Reading a minibinder interface on an actinomycete DUF4440 protein

The binder covers a surface of this DUF4440 domain-containing protein where strands meet a short helix and its neighboring loops. The surface offers aromatic and aliphatic side chains, exposed backbone, and both acidic and basic residues.

Target sequence: MRENDEVGQVLELERQLQRAETRRDRSRLVALLADDFVEIGASGVVWTKQSILELLGGESTADGIIEVHDLSGRILDVGVVLVQWTSRRSGRRARRSSIWRRTSDGWELVHHQGTPVVDGPPDRTG

Starting minibinder: MDDKDLKGYSPEQKRIIRARRKYIKKLWEEWKKLVKIAREIEKEIKKLPKGSKKRKELEKLLEKVEEKKVEIDNILDPM

Co-folded model of the target and the binder:
Amino acid sequence: MRENDEVGQVLELERQLQRAETRRDRSRLVALLADDFVEIGASGVVWTKQSILELLGGESTADGIIEVHDLSGRILDVGVVLVQWTSRRSGRRARRSSIWRRTSDGWELVHHQGTPVVDGPPDRTG
Amino acid sequence: MDDKDLKGYSPEQKRIIRARRKYIKKLWEEWKKLVKIAREIEKEIKKLPKGSKKRKELEKLLEKVEEKKVEIDNILDPM
């Protein structure tokens, strides 16, 4: 029972994190990001919790909506869930992985990494 | 970011790495400045009647500032 609930809970948190309202809500982000959170960005830049809070707090509608595709999760160990998905934002695609860790009150994101997808010509419907 | 993680690189490789680090730092500082400018423009827009000529002019300026922010975001491309 807890296992199915946990993966589902983590997948919902990953989706929420991609929504503009969550990304602009500093107190919500502080709760979702582990204090030791690290992201490896597509440029190879290492982002910390503080720098991600600054970046997301400065986003606007011009950045575009993040589409979440092929979202899946699996338990790596007790209280540790790996999430994988593909993002699309303003014509850019990236394959992404996240590691979530259970806390006393829920879950926190410990690691995120995106790898840009270099595609051929865009799909006409796309 | 200090030089400890550059141990073992050639002098030429170290120059390239340092140049890239400096470039990324400059982009991040410029991005933060653009965020402040956009917020200032947004505050002025809110003081003006919806549809007024001056408000429309500021909305176009904000759009250009936001476009520059997005150009930097595309280079930095975090989560």

The binder meets the target with two helices and a short C-terminal tail. All structures here are computer models, and the effects on binding are predicted by evaluating their interfaces, not measured. Each mutant is made from and compared with the reference, the best design so far, which at first is the starting sequence.

1. In the binder's first helix, Trp31 rests against the target's Glu54, Leu55 and Gly58. Does W31Y improve predicted binding over the reference? Result: No, it is on a par, and the reference stays. Tyr31 gives up Glu54 but hydrogen-bonds to the backbone of Leu55 and Gly58. The polar gains may offset the smaller ring.

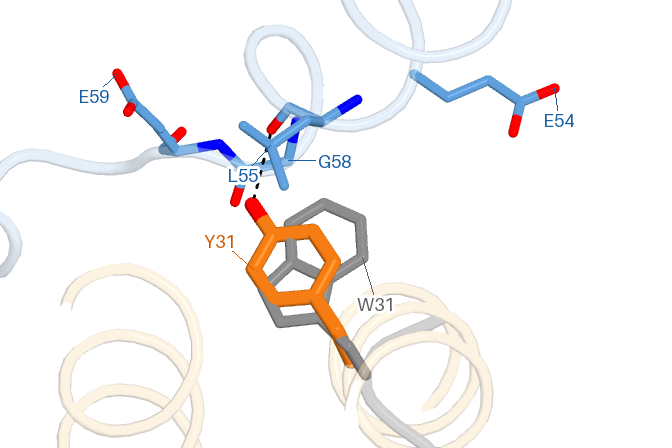
The W31Y mutation near target Glu54, Leu55, Gly58 and Glu59, with the old side chain gray, the new one orange and target residues blue. In every panel, a dashed line is a polar contact in that particular model; some don't hold up in repeat predictions, and the text doesn't count them.

2. Leu76, at the end of the binder's second helix, touches target Trp47 and hydrogen-bonds through its backbone to Ser43. Is predicted binding better after L76F, or not? Result: Far better, and this mutant becomes the reference. Phe76 keeps these contacts and also reaches Leu55, so the larger ring probably fills the hydrophobic patch more fully. Elsewhere, binder Lys69 gains a salt bridge with target Asp63, and the backbone of binder Pro78 bonds to Arg96.

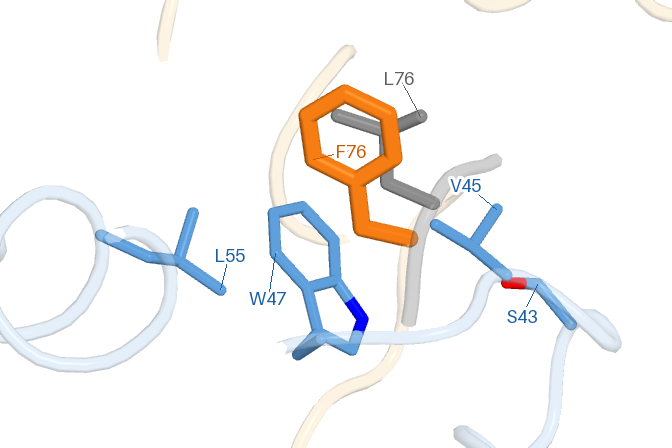
L76F beside target Ser43, Val45, Trp47 and Leu55.

3. Asp77, in the binder's tail, forms salt bridges with target Arg92 and Arg96 and lies against Ala42, sharing a backbone hydrogen bond with it. Does the D77Q mutant gain or lose predicted affinity? Result: It loses affinity and is set aside. Gln77 keeps the Ala42 contacts and touches Arg92, but a neutral amide cannot form salt bridges, which likely explains the drop.

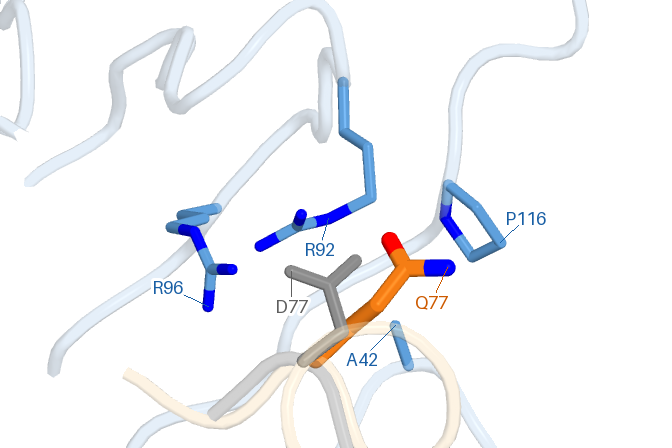
D77Q with target Ala42, Arg92 and Arg96.

4. Binder Phe76 lies against target Trp47 and Leu55, its backbone bonded to Ser43. Is F76Y worth making? Result: Probably not; binding is predicted to fall, so Phe76 stays. Tyr76 still meets Trp47 and Leu55 and adds Val45, but loses the Ser43 bond. Its hydroxyl finds no hydrogen-bond partner on the target and may be costly to accommodate among nonpolar groups.

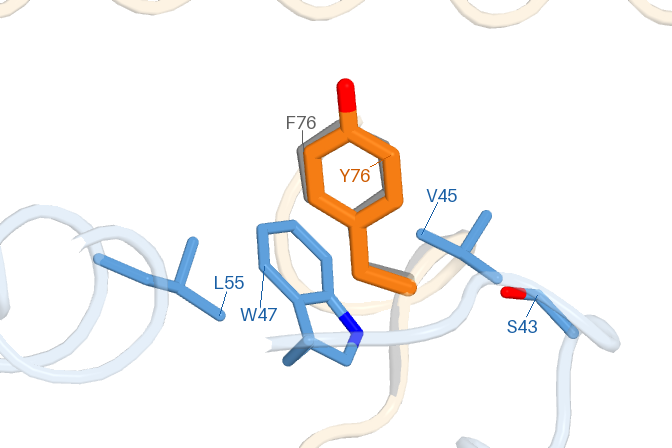
F76Y among target Ser43, Val45, Trp47 and Leu55.

5. Binder Trp31 contacts target Glu54, Leu55 and Gly58 in the reference, which now carries Phe76. Would W31Y be expected to raise or lower binding here? Result: Raise it, most likely, and this mutant becomes the reference. Tyr31 sits against Leu55 and Gly58 and hydrogen-bonds to the Leu55 backbone. Binder Phe76 gains contact with Val45 and binder Asp73 with the like-charged Glu59, while Lys69 loses its salt bridge. The same mutation was neutral earlier, so its value seems to depend on Phe76, perhaps because both rings sit around the same part of the target.

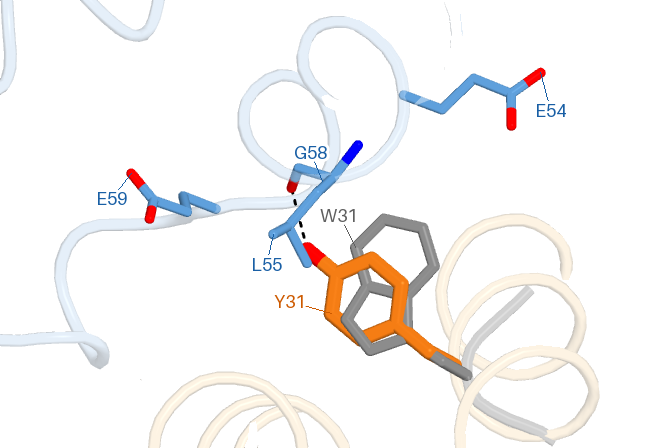
W31Y in the Phe76 background, near target Glu54, Leu55, Gly58 and Glu59.

6. In this reference, binder Asp77 touches target Ala42, pairs with Arg92 and Arg96, and bonds to Arg96 through its backbone. Does D77Q improve predicted binding? Result: No, it declines sharply, and Asp77 stays. Gln77 retains the Ala42 contact and the backbone bond but no salt bridge. Neighboring Phe76 also loses Ser43 and Val45, suggesting that the charge pairing helps seat the end of the helix.

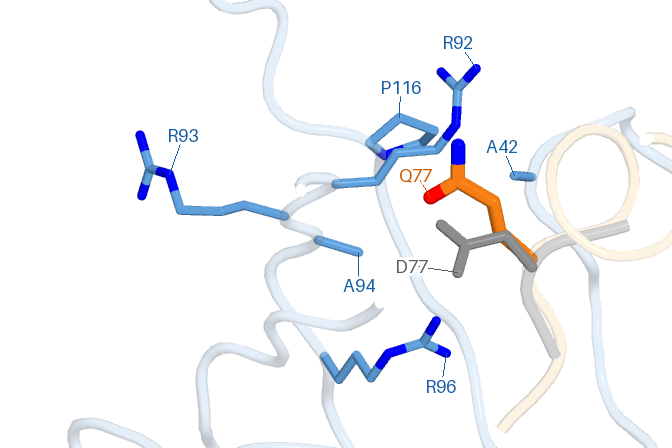
D77Q in the Tyr31 and Phe76 background, with target Ala42, Arg92 and Arg96.

7. Asn74, in the binder's second helix, leans against target Arg92 and hydrogen-bonds to it through both side chain and backbone. Is predicted binding better after N74D, or not? Result: Not better; it is about unchanged, and the reference stays. Asp74 replaces the hydrogen bonds with a salt bridge to the same arginine, apparently an even trade between residues of similar size.

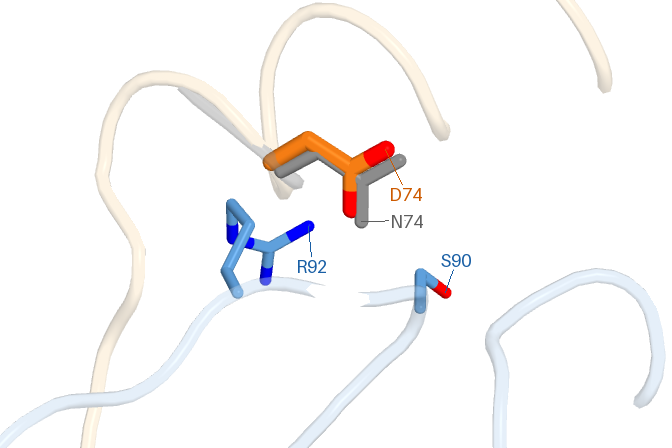
N74D near target Ser90 and Arg92.

8. Ile75, also in the binder's second helix, only grazes target Ser43. Does the I75V mutant gain or lose predicted affinity? Result: Neither; affinity is roughly conserved, and the mutation is not kept. Val75 is just as peripheral, so the missing carbon probably contributes little to the interface.

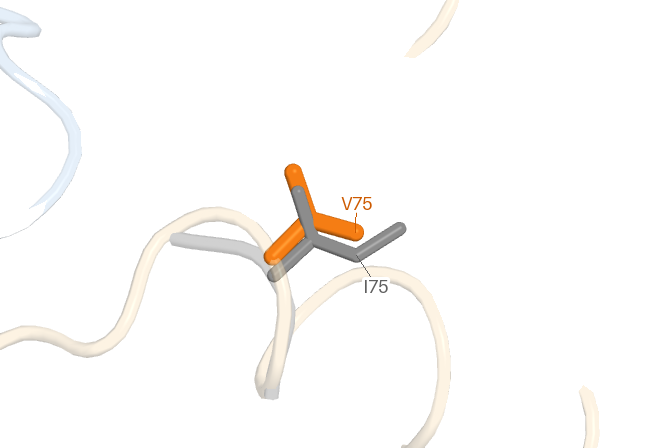
I75V, with no target residue close enough to be drawn.

9. Arg20 reaches from the binder's first helix to hydrogen-bond with the backbone of target Ser43. Is R20M worth making? Result: Probably not; predicted binding falls, and Arg20 stays. Met20 makes no lasting contact with the target, and binder Phe76 loses its own bond to Ser43. Methionine is long but has no side-chain donor, which this loop appears to need.

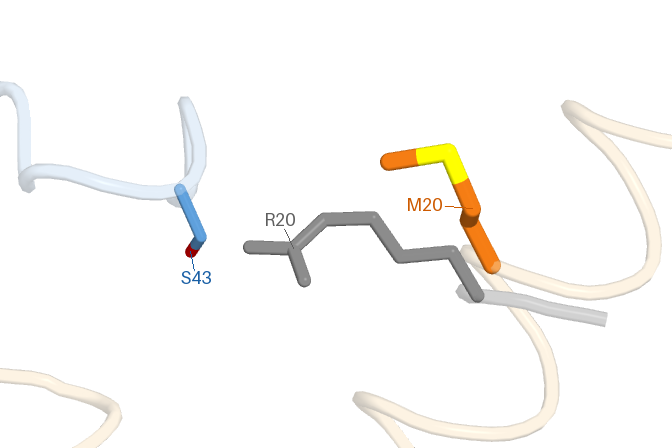
R20M beside target Ser43.

10. Pro78, in the binder's tail, nestles against target Leu55 and Leu56, with its backbone bonded to Arg96. Would P78A be expected to raise or lower binding? Result: Neither; it would likely leave binding about the same, so the reference stays. Ala78 loses those contacts but touches Trp47. Its methyl group may supply enough nonpolar contact to compensate.

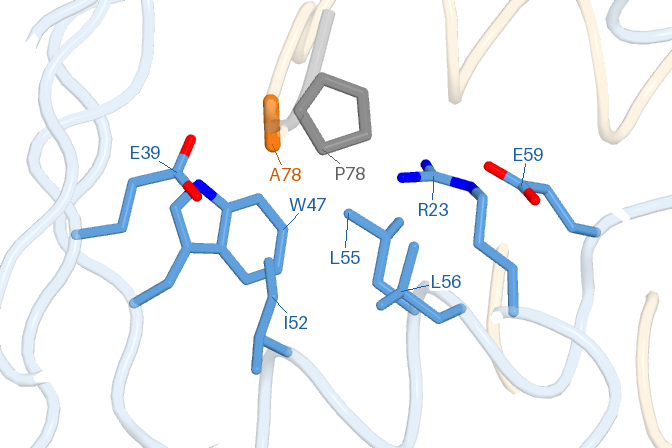
P78A with target Trp47, Ile52, Leu55 and Leu56.

11. Lys69, in the binder's second helix, hydrogen-bonds to the backbone of target Gly58. Does K69Q improve predicted binding? Result: No, it declines, and Lys69 stays. Gln69 makes the same bond, and binder Tyr31 even gains one to the Glu59 backbone, so the contacts do not explain the loss. Positive charge may be useful near the target's acidic Glu59 and Asp63.

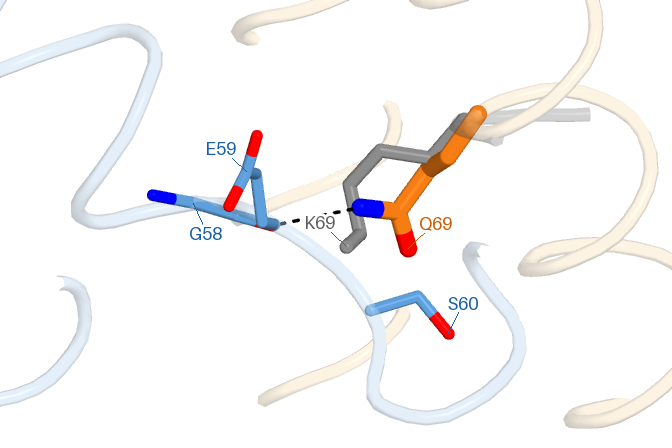
K69Q near target Gly58, Glu59 and Ser60.

12. Val70, in the binder's second helix, touches target Ala62 and Asp63. Is predicted binding better after V70N, or not? Result: Not better; it is essentially unchanged, and Val70 stays. Asn70 gives up Ala62 but hydrogen-bonds to Asp63. This spot seems to accept either a small hydrophobic contact or a polar one.

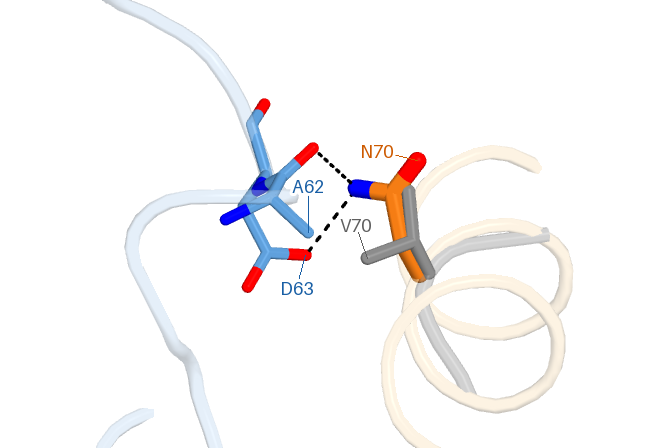
V70N beside target Ala62 and Asp63.

13. Binder Asn74 rests against target Arg92 and hydrogen-bonds to it. Does the N74W mutant gain or lose predicted affinity? Result: It loses a great deal and is set aside. Trp74 spreads across Ala42, Ser43, Arg92, Ala94 and Pro116, and the binder shifts on the target. The first helix finds new partners, but Arg20 loses Ser43, Ile24 loses Val45 and Trp28 loses Trp47. The indole is probably too bulky for the original arrangement, and more contact at one residue does not repay the disruption.

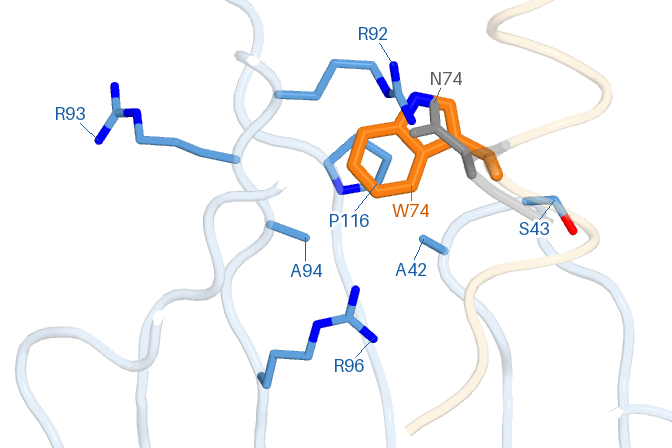
N74W with target Ala42, Ser43, Arg92, Ala94 and Pro116, the reference binder superimposed on the mutant.

14. Binder Pro78 contacts target Leu55 and Leu56 and bonds through its backbone to Arg96. Is P78G worth making? Result: Probably not; weaker binding is predicted, and Pro78 stays. Gly78 only brushes Glu39, Leu55 and Arg96. Since alanine is tolerated, the proline ring itself seems dispensable, whereas glycine removes the side chain altogether and may leave the tail too flexible.

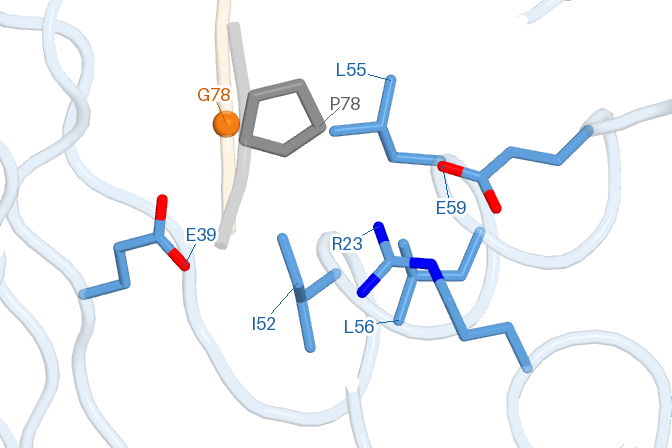
P78G with target Glu39, Ile52, Leu55 and Leu56.

15. Binder Asp77 sits against target Ala42 and pairs with Arg92 and Arg96. Would D77L be expected to raise or lower binding? Result: Lower it, most likely by a wide margin, so Asp77 stays. The mutant cannot be placed reliably on the target, which leaves no contacts to interpret. Leucine is branched like aspartate but presumably offers the arginines nothing in place of the charge.

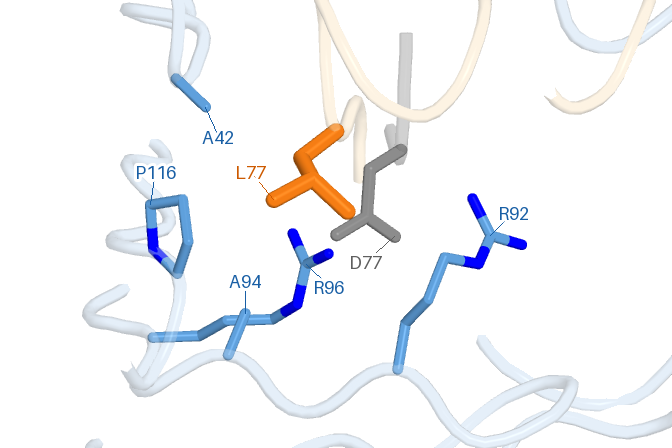
D77L near target Ala42, Arg92, Ala94 and Arg96.

16. Binder Asp77 contacts target Ala42 and forms salt bridges with Arg92 and Arg96. Does D77E improve predicted binding? Result: No, it declines steeply, and the reference stays. Glu77 touches Ala42 and Arg92 and shares a backbone bond with Ala42, yet forms no salt bridge. Binder Phe76 also loses Val45, and Pro78 loses Leu56. Charge alone seems insufficient: the extra methylene probably carries the carboxylate out of position.

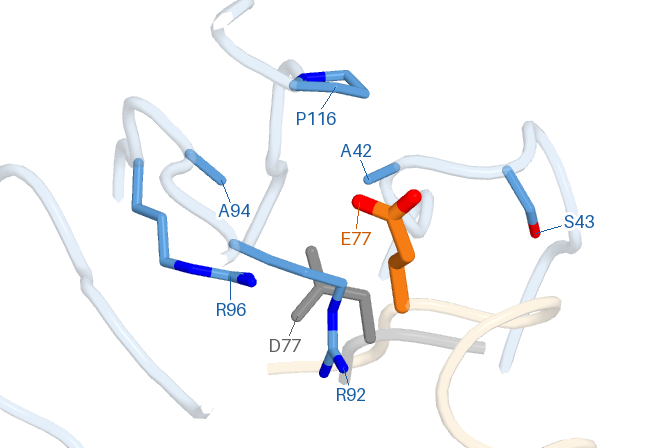
D77E with target Ala42, Ser43, Arg92 and Arg96.

The best design is the mutant from trial 5, which carries L76F and W31Y. Its modelled interface is confident, and it is predicted to bind far better than the starting design.

Final sequence: MDDKDLKGYSPEQKRIIRARRKYIKKLWEEYKKLVKIAREIEKEIKKLPKGSKKRKELEKLLEKVEEKKVEIDNIFDPM

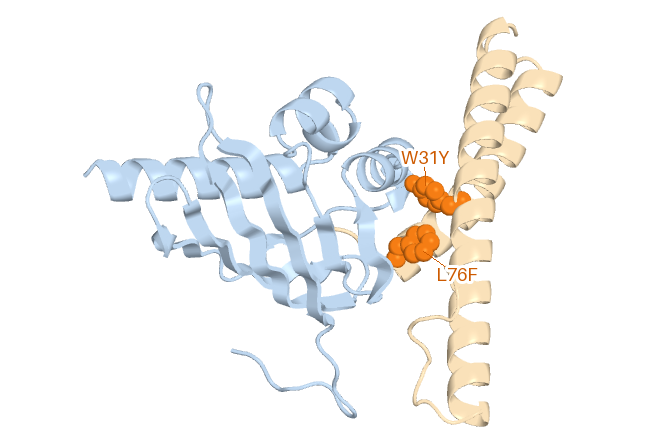
The final complex, with the target pale blue, the binder pale orange and the side chains changed from the start shown as orange spheres.

The predictions favor a binder that covers the target's Val45, Trp47 and Leu55 patch with nonpolar side chains. Phenylalanine suits binder position 76 better than leucine or tyrosine, and with it in place, tyrosine at 31 adds a hydrogen bond to the target's backbone. Binder Ile24 and Trp28 share this patch, and Met79 sits among target Leu17, Phe37, Ile52 and Leu109, though none of these binder residues is varied here.

Among polar contacts, the predictions favor aspartate at binder position 77, where its short acidic side chain pairs with target Arg92 and Arg96. They also favor arginine at 20 for the Ser43 backbone and lysine at 69 near the acidic loop. Position 74 takes a small polar residue, asparagine or aspartate, and position 78 takes proline or alanine, while 70 and 75 tolerate the modest changes tried. The changes to avoid are glutamine, leucine or glutamate at 77, tryptophan at 74, glycine at 78, a hydroxyl on the ring at 76, and loss of the basic side chains at 20 and 69.